The target is protein-L-isoaspartate O-methyltransferase from Pseudomonadota.

Target sequence: MNIEKARFNMVEQQIRPWDVLDLDVLELLFVVKREAFVPAEYQSLAFADTEIPLPGDEHMLSPKMEARILQEVAVKKHENVLEIGAGSGYMAALLAYKARHVTTVEIDPALKEMAARNLAAFGVANVDVELGNGAQGWPGAAGNAQYDVIVMSGSLPVLPDSVLQQLKVGGRLFAIVGEAPVMSAQIITRVSDTAYSSAKIFETSVKALRGALTPSQFKF

Starting minibinder: GEIIVRLYKGKDSYTIEFTNEKGEELSVIFRKGKKPILLFENMTPEKAEKIPKELSSILKEKQNNVKTEEDAKEAAKEILKILKKV

This is the structural model for those sequences.
């Protein structure tokens, strides 16, 4: 199979039909080569409509999921982006092509190293890959970092208020919230200092971010 | 109409989630030493503007007074009474 033919078929047969309609997003999928971020043993799955295994029992999100996330957060050139869950680095690369700067945080040292290598090899310069637990946000060196866009690249049982607080007013957060078997993919916009609006965009099920806290429900 | 209330305890917060029969949802997040966060889901712009005004007094009163599960239950009861009239 010709690689460029396979990429074209991925876009036209998987991604576009899943309501990925933004032409700049679709064009970017031809620029940021997904196979450059796929482990060597799984190269045959690079363009398949599936999650791809990564070290540590982790997975790359499916191609249509990554494209839809990129479309929905609508990153602008001047914006700073935080991603939690670097994985292979592919989502960070997509975000970085649109953003001023991307910080991506990975709890697993092996994945952090993989993401950093893949991003460097692909020539993505405006991304920092940080090692740590970002499930509660990433405050930066000064302890008060604010972001225009936040992408949570795995699910969370509930959305932590600490992550919400790191979103600038007018900023957008993508998160997959809930527990298996059905979770809600949402775009959350910070509309004022203390108010947020959430729009559900689809239902799905993905592996939870490691380090996510499970709050205790108690009876009313 | 019926409103379902769910309560959650986080590390430094209490979340009260209200869901009505139409699937409109409000989450109120009480945080130590900070103003409560309001999260609206499936709600009309009119309600999202009106509800903060209707809750302003109770949220200001409870801002620093939701420290236990019992405090969260009391706040939920008071907020619920207001939401049933909106």
């Amino acid at each position: 199979m010709n690689i460029e033919k396979a990429r074209f078929n991925m876009v036209e047969q998987q991604i576009r039909p899943w309501d990925v309609l933004d032409l700049d997003v679709l064009e970017l999928l031809f620029v940021v080569k997904r196979e450059a971020f796929v482990p060597a043993e799984y190269q045959s799955l690079a363009f398949a409509d599936t999650e791809i295994p990564l070290p540590g029992d982790e997975h790359m999100l499916s191609p249509k999921m990554e494209a839809r996330i990129l479309q929905e957060v609508a990153v602008k050139k001047h914006e700073n982006v935080l991603e939690i869950g670097a994985g292979s680095g592919y989502m960070a690369a997509l975000l970085a092509y649109k953003a001023r700067h991307v910080t991506t945080v990975e709890i697993d040292p092996a994945l952090k190293e993989m993401a950093a290598r893949n991003l460097a090899a692909f020539g993505v310069a405006n991304v920092d890959v940080e090692l740590g637990n970002g499930a509660q946000g990433w405050p930066g060196a000064a302890g008060n970092a604010q972001y225009d866009v936040i992408v949570m690249s795995g699910s969370l049982p509930v959305l932590p208020d600490s992550v919400l607080q790191q979103l600038k007013v007018g900023g957008r957060l993508f998160a997959i919230v809930g527990e298996a078997p059905v979770m809600s993919a949402q775009i959350i916009t910070r509309v004022s200092d203390t108010a947020y609006s959430s729009a559900k965009i689809f239902e799905t099920s993905v592996k939870a971010l490691r380090g996510a806290l499970t709050p205790s429900q108690f009876k009313f | 109409g019926e409103i379902i209330v769910r309560l959650y305890k986080g590390k430094d917060s209490y979340t009260i989630e209200f869901t009505n029969e139409k699937g409109e949802e409000l989450s109120v997040i009480f945080r130590k030493g900070k103003k409560p966060i309001l999260l609206f889901e499936n709600m009309t712009p009119e309600k999202a503007e009106k509800i903060p005004k209707e809750l302003s007094s109770i949220l200001k009163e409870k801002q620093n007074n939701v420290k236990t599960e019992e405090d969260a239950k009391e706040a939920a009861k008071e907020i619920l009474k207001i939401l049933k009239k909106v």

All structures and binding outcomes here are predictions from modeled interfaces, not measurements.

## Candidate 1: R31F and A76V

The binder's loop residue Arg31 touched the target's Asp161 and hydrogen-bonded to its Gln165, while Ala76, on the binder's second helix, met target Phe220. Together, R31F and A76V produced a large predicted loss. No reliable binding pose emerged, possibly reflecting the missing hydrogen bond, crowding near Phe220, or both.

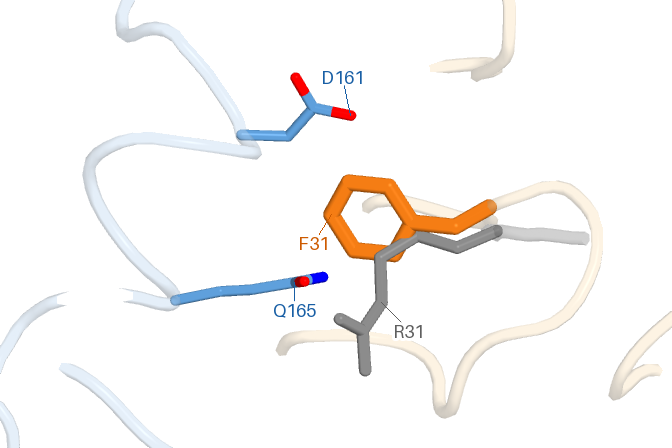
R31F beside target Asp161 and Gln165, with the old side chain gray, the new one orange and target residues blue. Here and below, any dashes link polar atoms that lie close in one sampled model; a bond that most other predictions lack is treated as absent in the text.

## Candidate 2: V5I and F40V

V5I enlarged a first-strand residue touching target Phe220, and F40V shrank a fourth-strand residue whose backbone paired with target Tyr196 and Ser198. The candidate underperformed the start in silico. Those contacts survived, and binder Lys73 even reached Phe220, so the contacts do not explain the loss.

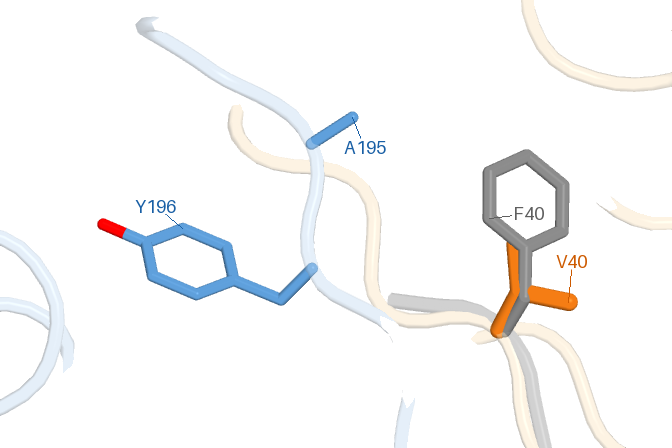
F40V near target Ala195 and Tyr196.

## Candidate 3: F40T and A76Y

F40T changed the same backbone-paired position, while A76Y replaced the methyl group facing target Phe220 with an aromatic side chain. Predicted affinity was far lower than the start's. The binder could not be placed reliably, and either the lost hydrophobic bulk at 40 or the added bulk at 76 could be responsible.

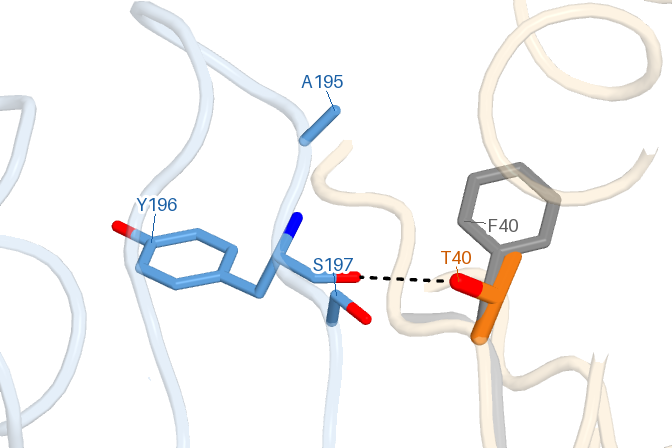
F40T alongside target Ala195, Tyr196 and Ser197.

## Candidate 4: K9Y and K77Y

Binder Lys9 paired its backbone with target Ser216 and rested against target Phe218; binder Lys77 touched Phe220. Combining K9Y and K77Y was predicted to weaken binding severely. The modeled complex was uncertain, perhaps because rigid rings fit poorly where flexible lysine chains had lain.

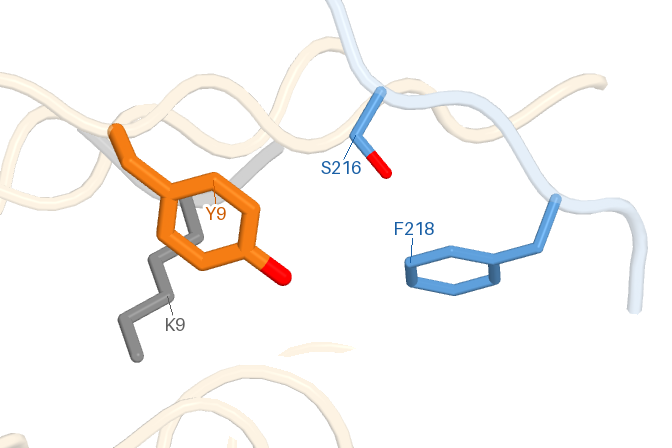
K9Y with target Ser216 and Phe218.

## Candidate 5: A76V

A76V was next tested alone, altering the helix's contact with target Phe220. It underperformed the start by a wide margin in silico, with no dependable pose. Valine branches close to the backbone and probably crowded this spot. It could account for the first candidate's loss, leaving R31F's effect unknown.

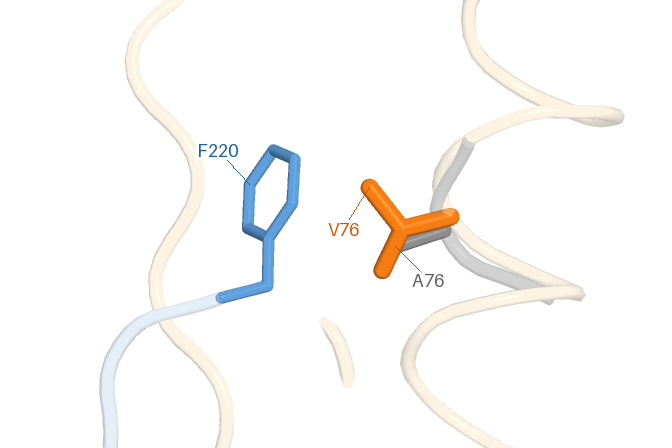
A76V facing target Phe220.

## Candidate 6: V5F and K9Q

V5F put a ring where valine had touched target Phe220, and K9Q removed the charge beside target Ser216 and Phe218. The predicted loss against the start was large. With no trustworthy complex to inspect, neither substitution could be singled out.

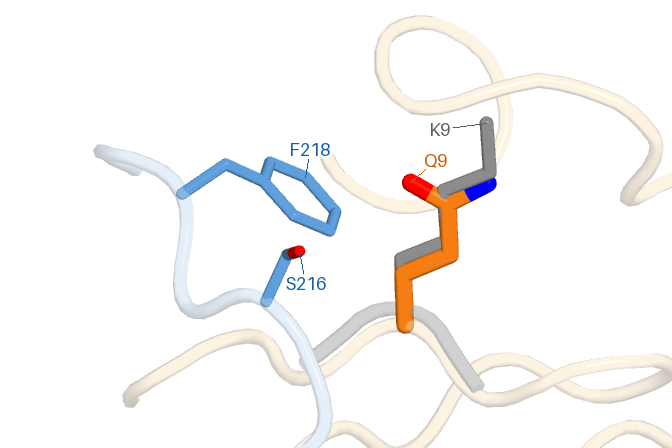
K9Q overlaid on the earlier pose, near target Ser216 and Phe218.

## Candidate 7: L7E

Binder Leu7 lay against target Phe218 and Phe220 and shared a backbone hydrogen bond with the former. L7E was predicted to be highly damaging. No convincing pose remained, plausibly because burying a carboxylate beside two aromatic rings strips away its water without supplying a polar partner.

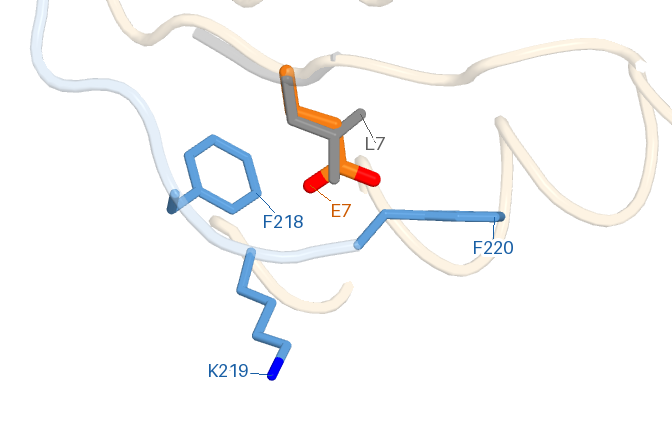
L7E overlaid on the earlier pose, with target Phe218, Lys219 and Phe220.

## Candidate 8: K34R and F40L

K34R altered a loop residue without consistent target contact, and F40L revisited the position paired with target Tyr196 and Ser198. Predicted affinity fell far below the start's, and the pose was unresolved. All three replacements of binder Phe40 accompanied losses, suggesting that its ring supports the strand, though none was tested alone.

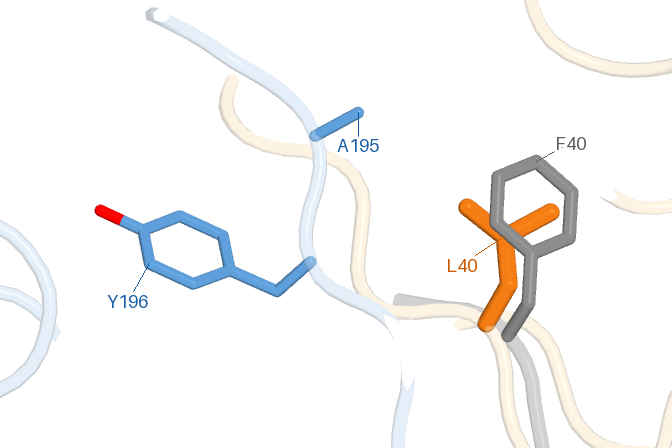
F40L beside target Ala195 and Tyr196.

## Candidate 9: K35Q and K73P

Binder Lys35 touched target Thr194 from a loop, and Lys73 met target Phe218 from the second helix. K35Q with K73P brought a steep predicted loss and no credible docking arrangement. Proline lacks the backbone hydrogen that a helix needs, making it the likelier cause.

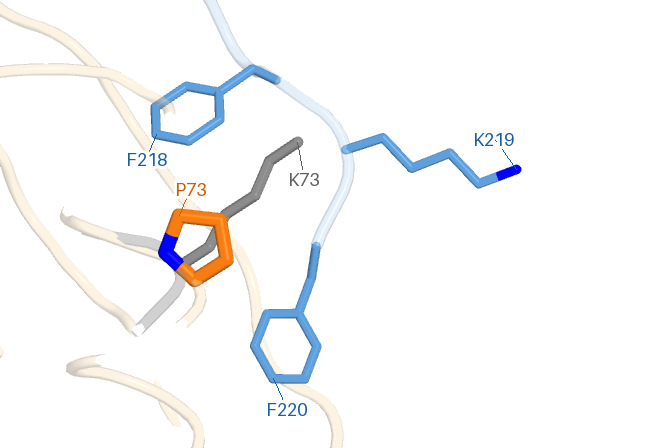
K73P overlaid on the earlier pose, near target Phe218, Lys219 and Phe220.

## Candidate 10: V5Y and I37F

V5Y and I37F introduced rings where valine had met target Phe220 and isoleucine had met target Gln165 and Tyr196. The pair greatly underperformed the start in silico. Its placement was uncertain, and either ring may have been too bulky for its site.

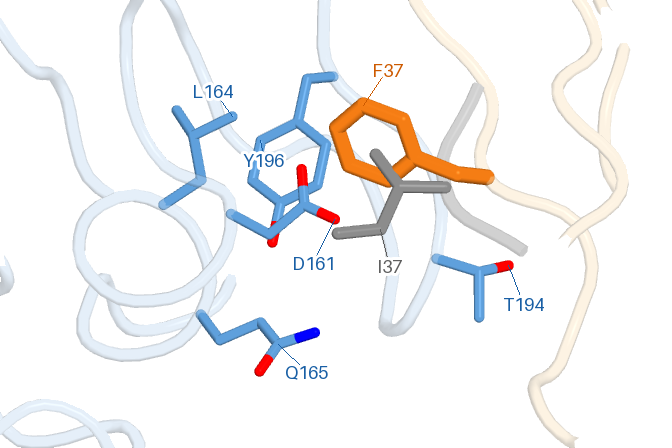
I37F among target Asp161, Leu164, Gln165, Thr194 and Tyr196.

## Candidate 11: V5T and L7V

V5T added a hydroxyl beside target Phe220, while L7V shortened the side chain touching both Phe218 and Phe220. Binding was predicted to weaken sharply, and no reliable complex formed in the model. A smaller, more polar patch probably covered the two rings less well.

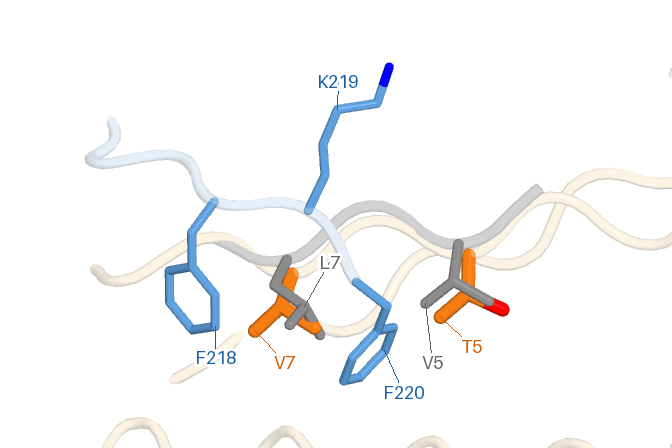
L7V and V5T with target Phe218, Lys219 and Phe220.

## Candidate 12: K9S

K9S alone shortened the residue contacting target Ser216 and Phe218. Predicted affinity was far lower, leaving the start as the best design so far. The pose was undetermined. Serine can make the same backbone bond, so lysine's length or charge seemed to matter, consistent with the tyrosine and glutamine candidates.

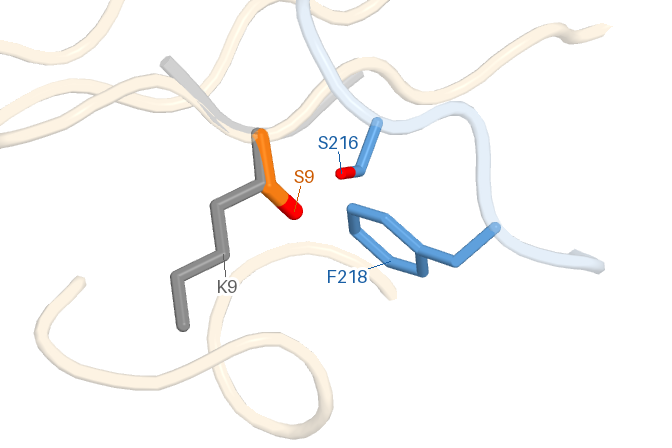
K9S overlaid on the earlier pose, beside target Ser216 and Phe218.

## Candidate 13: N42D

Binder Asn42, in the loop after the fourth strand, only grazed target Ser198. N42D gave a large predicted gain and became the best design so far.

Asp42 formed a backbone hydrogen bond with Ser198, and neighboring Glu41 gained packing and a salt bridge with target Lys200. The added negative charge may have drawn the loop toward that lysine, extending the pairing between binder and target strands.

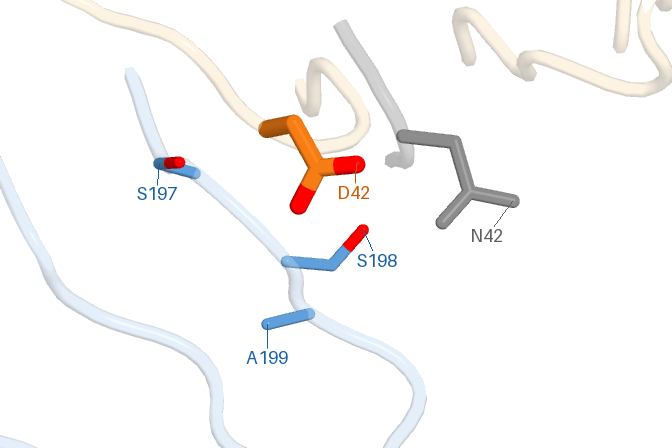
N42D near target Ser197, Ser198 and Ala199, with the old binder overlaid on the new pose.

## Candidate 14: L39F

With N42D carried forward, L39F enlarged a fourth-strand residue resting against target Tyr196. It was predicted to be severely damaging relative to the best design so far. No well-defined pose survived, suggesting that this site had too little room for a rigid ring.

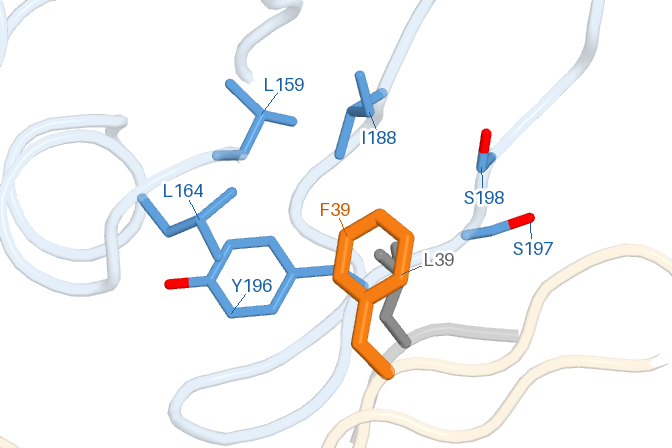
L39F among target Leu159, Leu164, Ile188, Tyr196, Ser197 and Ser198.

## Candidate 15: A76M and L80F

A76M lengthened the residue facing target Phe220, and L80F enlarged a helix neighbor with no stable target contact. The candidate underperformed the N42D design in silico.

Met76 still touched Phe220, and Phe80 found no lasting partner. However, binder Val5 lost Phe220, while Ala72 and Lys73 lost target Phe218. The extra bulk probably displaced the target's rings, echoing the earlier enlargements at 76.

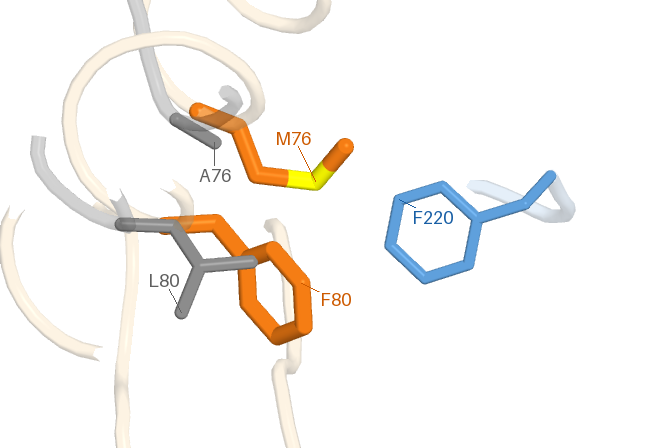
A76M and L80F near target Phe220.

## Candidate 16: E17R and E41T

E17R reversed the charge of a second-strand residue lacking steady target contact, and E41T removed the carboxylate bridging to target Lys200. Predicted affinity was higher than with N42D alone, and both substitutions were kept.

Thr41 nestled against target Ser198 and Lys200, while binder Asp42 now touched Lys200 and hydrogen-bonded to its backbone. Arg17 only brushed target Pro157 and Val158, but binder Tyr8 gained contact with Val158. Binder Arg31 stopped packing against target Gln165. A closer fit may have outweighed the lost salt bridge, although neither substitution was isolated.

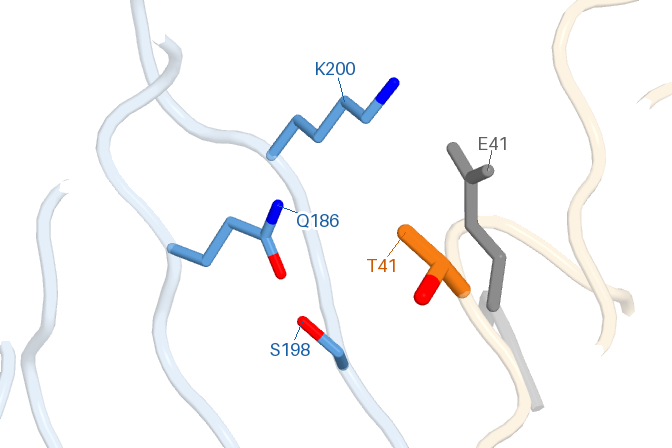
E41T with target Gln186, Ser198 and Lys200.

## Candidate 17: G10L and L39I

Binder Gly10 scarcely reached target Pro215, and Leu39 lay against target Tyr196. Together, G10L and L39I outperformed the best design so far in silico and were carried forward.

Leu10 spanned target Val158, Pro160, Leu213 and Pro215, while Ile39 retained Tyr196. Binder Lys11 also reached Leu213, and Lys73 hydrogen-bonded to the backbone of target Lys219, though Lys9 lost its Phe218 contact. Covering a hydrophobic patch that glycine had left open is a plausible explanation, but Ile39 may share the credit.

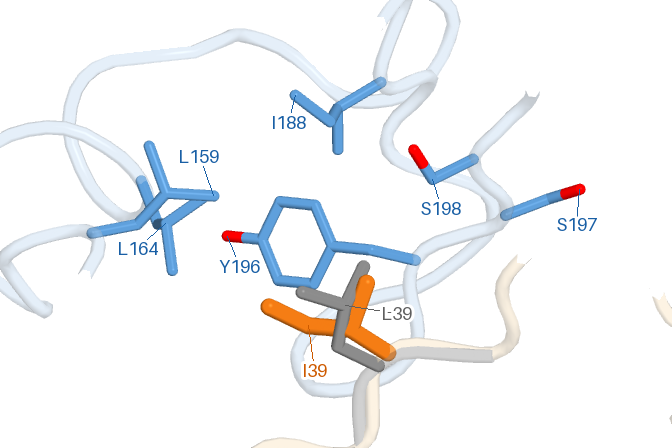
L39I among target Leu159, Leu164, Ile188, Tyr196, Ser197 and Ser198.

## Candidate 18: K77L

K77L replaced a helix lysine that touched target Phe220. It was predicted to be tolerated, leaving binding about unchanged, and was not kept. Leu77 preserved the contact, suggesting that the ring mainly needed a hydrocarbon surface, which either residue supplies.

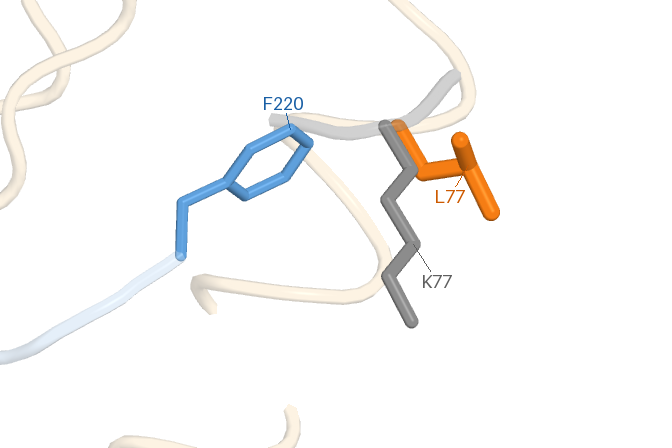
K77L beside target Phe220.

## The final design and what the target wants

Candidate 17 was the best overall, combining G10L, E17R, L39I, E41T and N42D. Its interface was modeled with confidence, and its predicted affinity was far higher than the start's.

Final sequence: GEIIVRLYKLKDSYTIRFTNEKGEELSVIFRKGKKPILIFTDMTPEKAEKIPKELSSILKEKQNNVKTEEDAKEAAKEILKILKKV

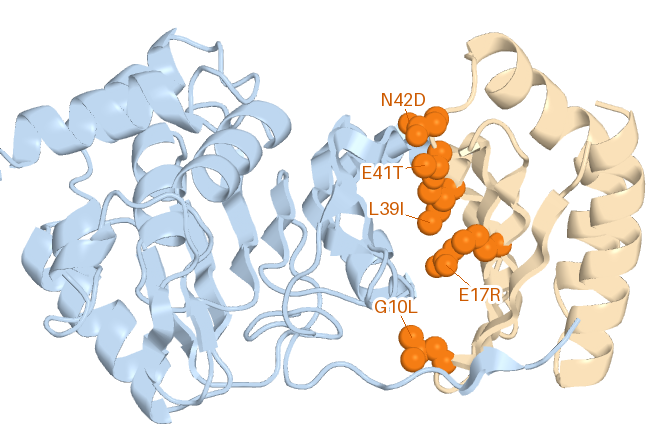
The final complex, with the target pale blue, the binder pale orange and side chains that differ from the start as orange spheres.

The predictions favor a binder that pairs backbones with two target segments: binder positions 7 and 9 with Phe218 and Ser216, and positions 38, 40 and 42 with Thr194, Tyr196 and Ser198. Aspartate at 42, near target Lys200, has the clearest individual support, and threonine fits beside it at 41.

They also favor closely fitted hydrophobic side chains. Binder Val5, Leu7 and a small Ala76 accommodate the target's Phe218 and Phe220, aliphatic residues at 37 and 39 meet its Tyr196, and leucine at 10 covers the patch around its Val158 and Leu213. Binder Lys9 and Phe40 appear worth preserving, while position 77 accepts lysine or leucine.

Single substitutions argue against glutamate at 7, serine at 9, phenylalanine at 39 and valine at 76. Less directly, paired substitutions caution against rings at 5, 37 or 76, smaller residues at 40, and proline within the second helix.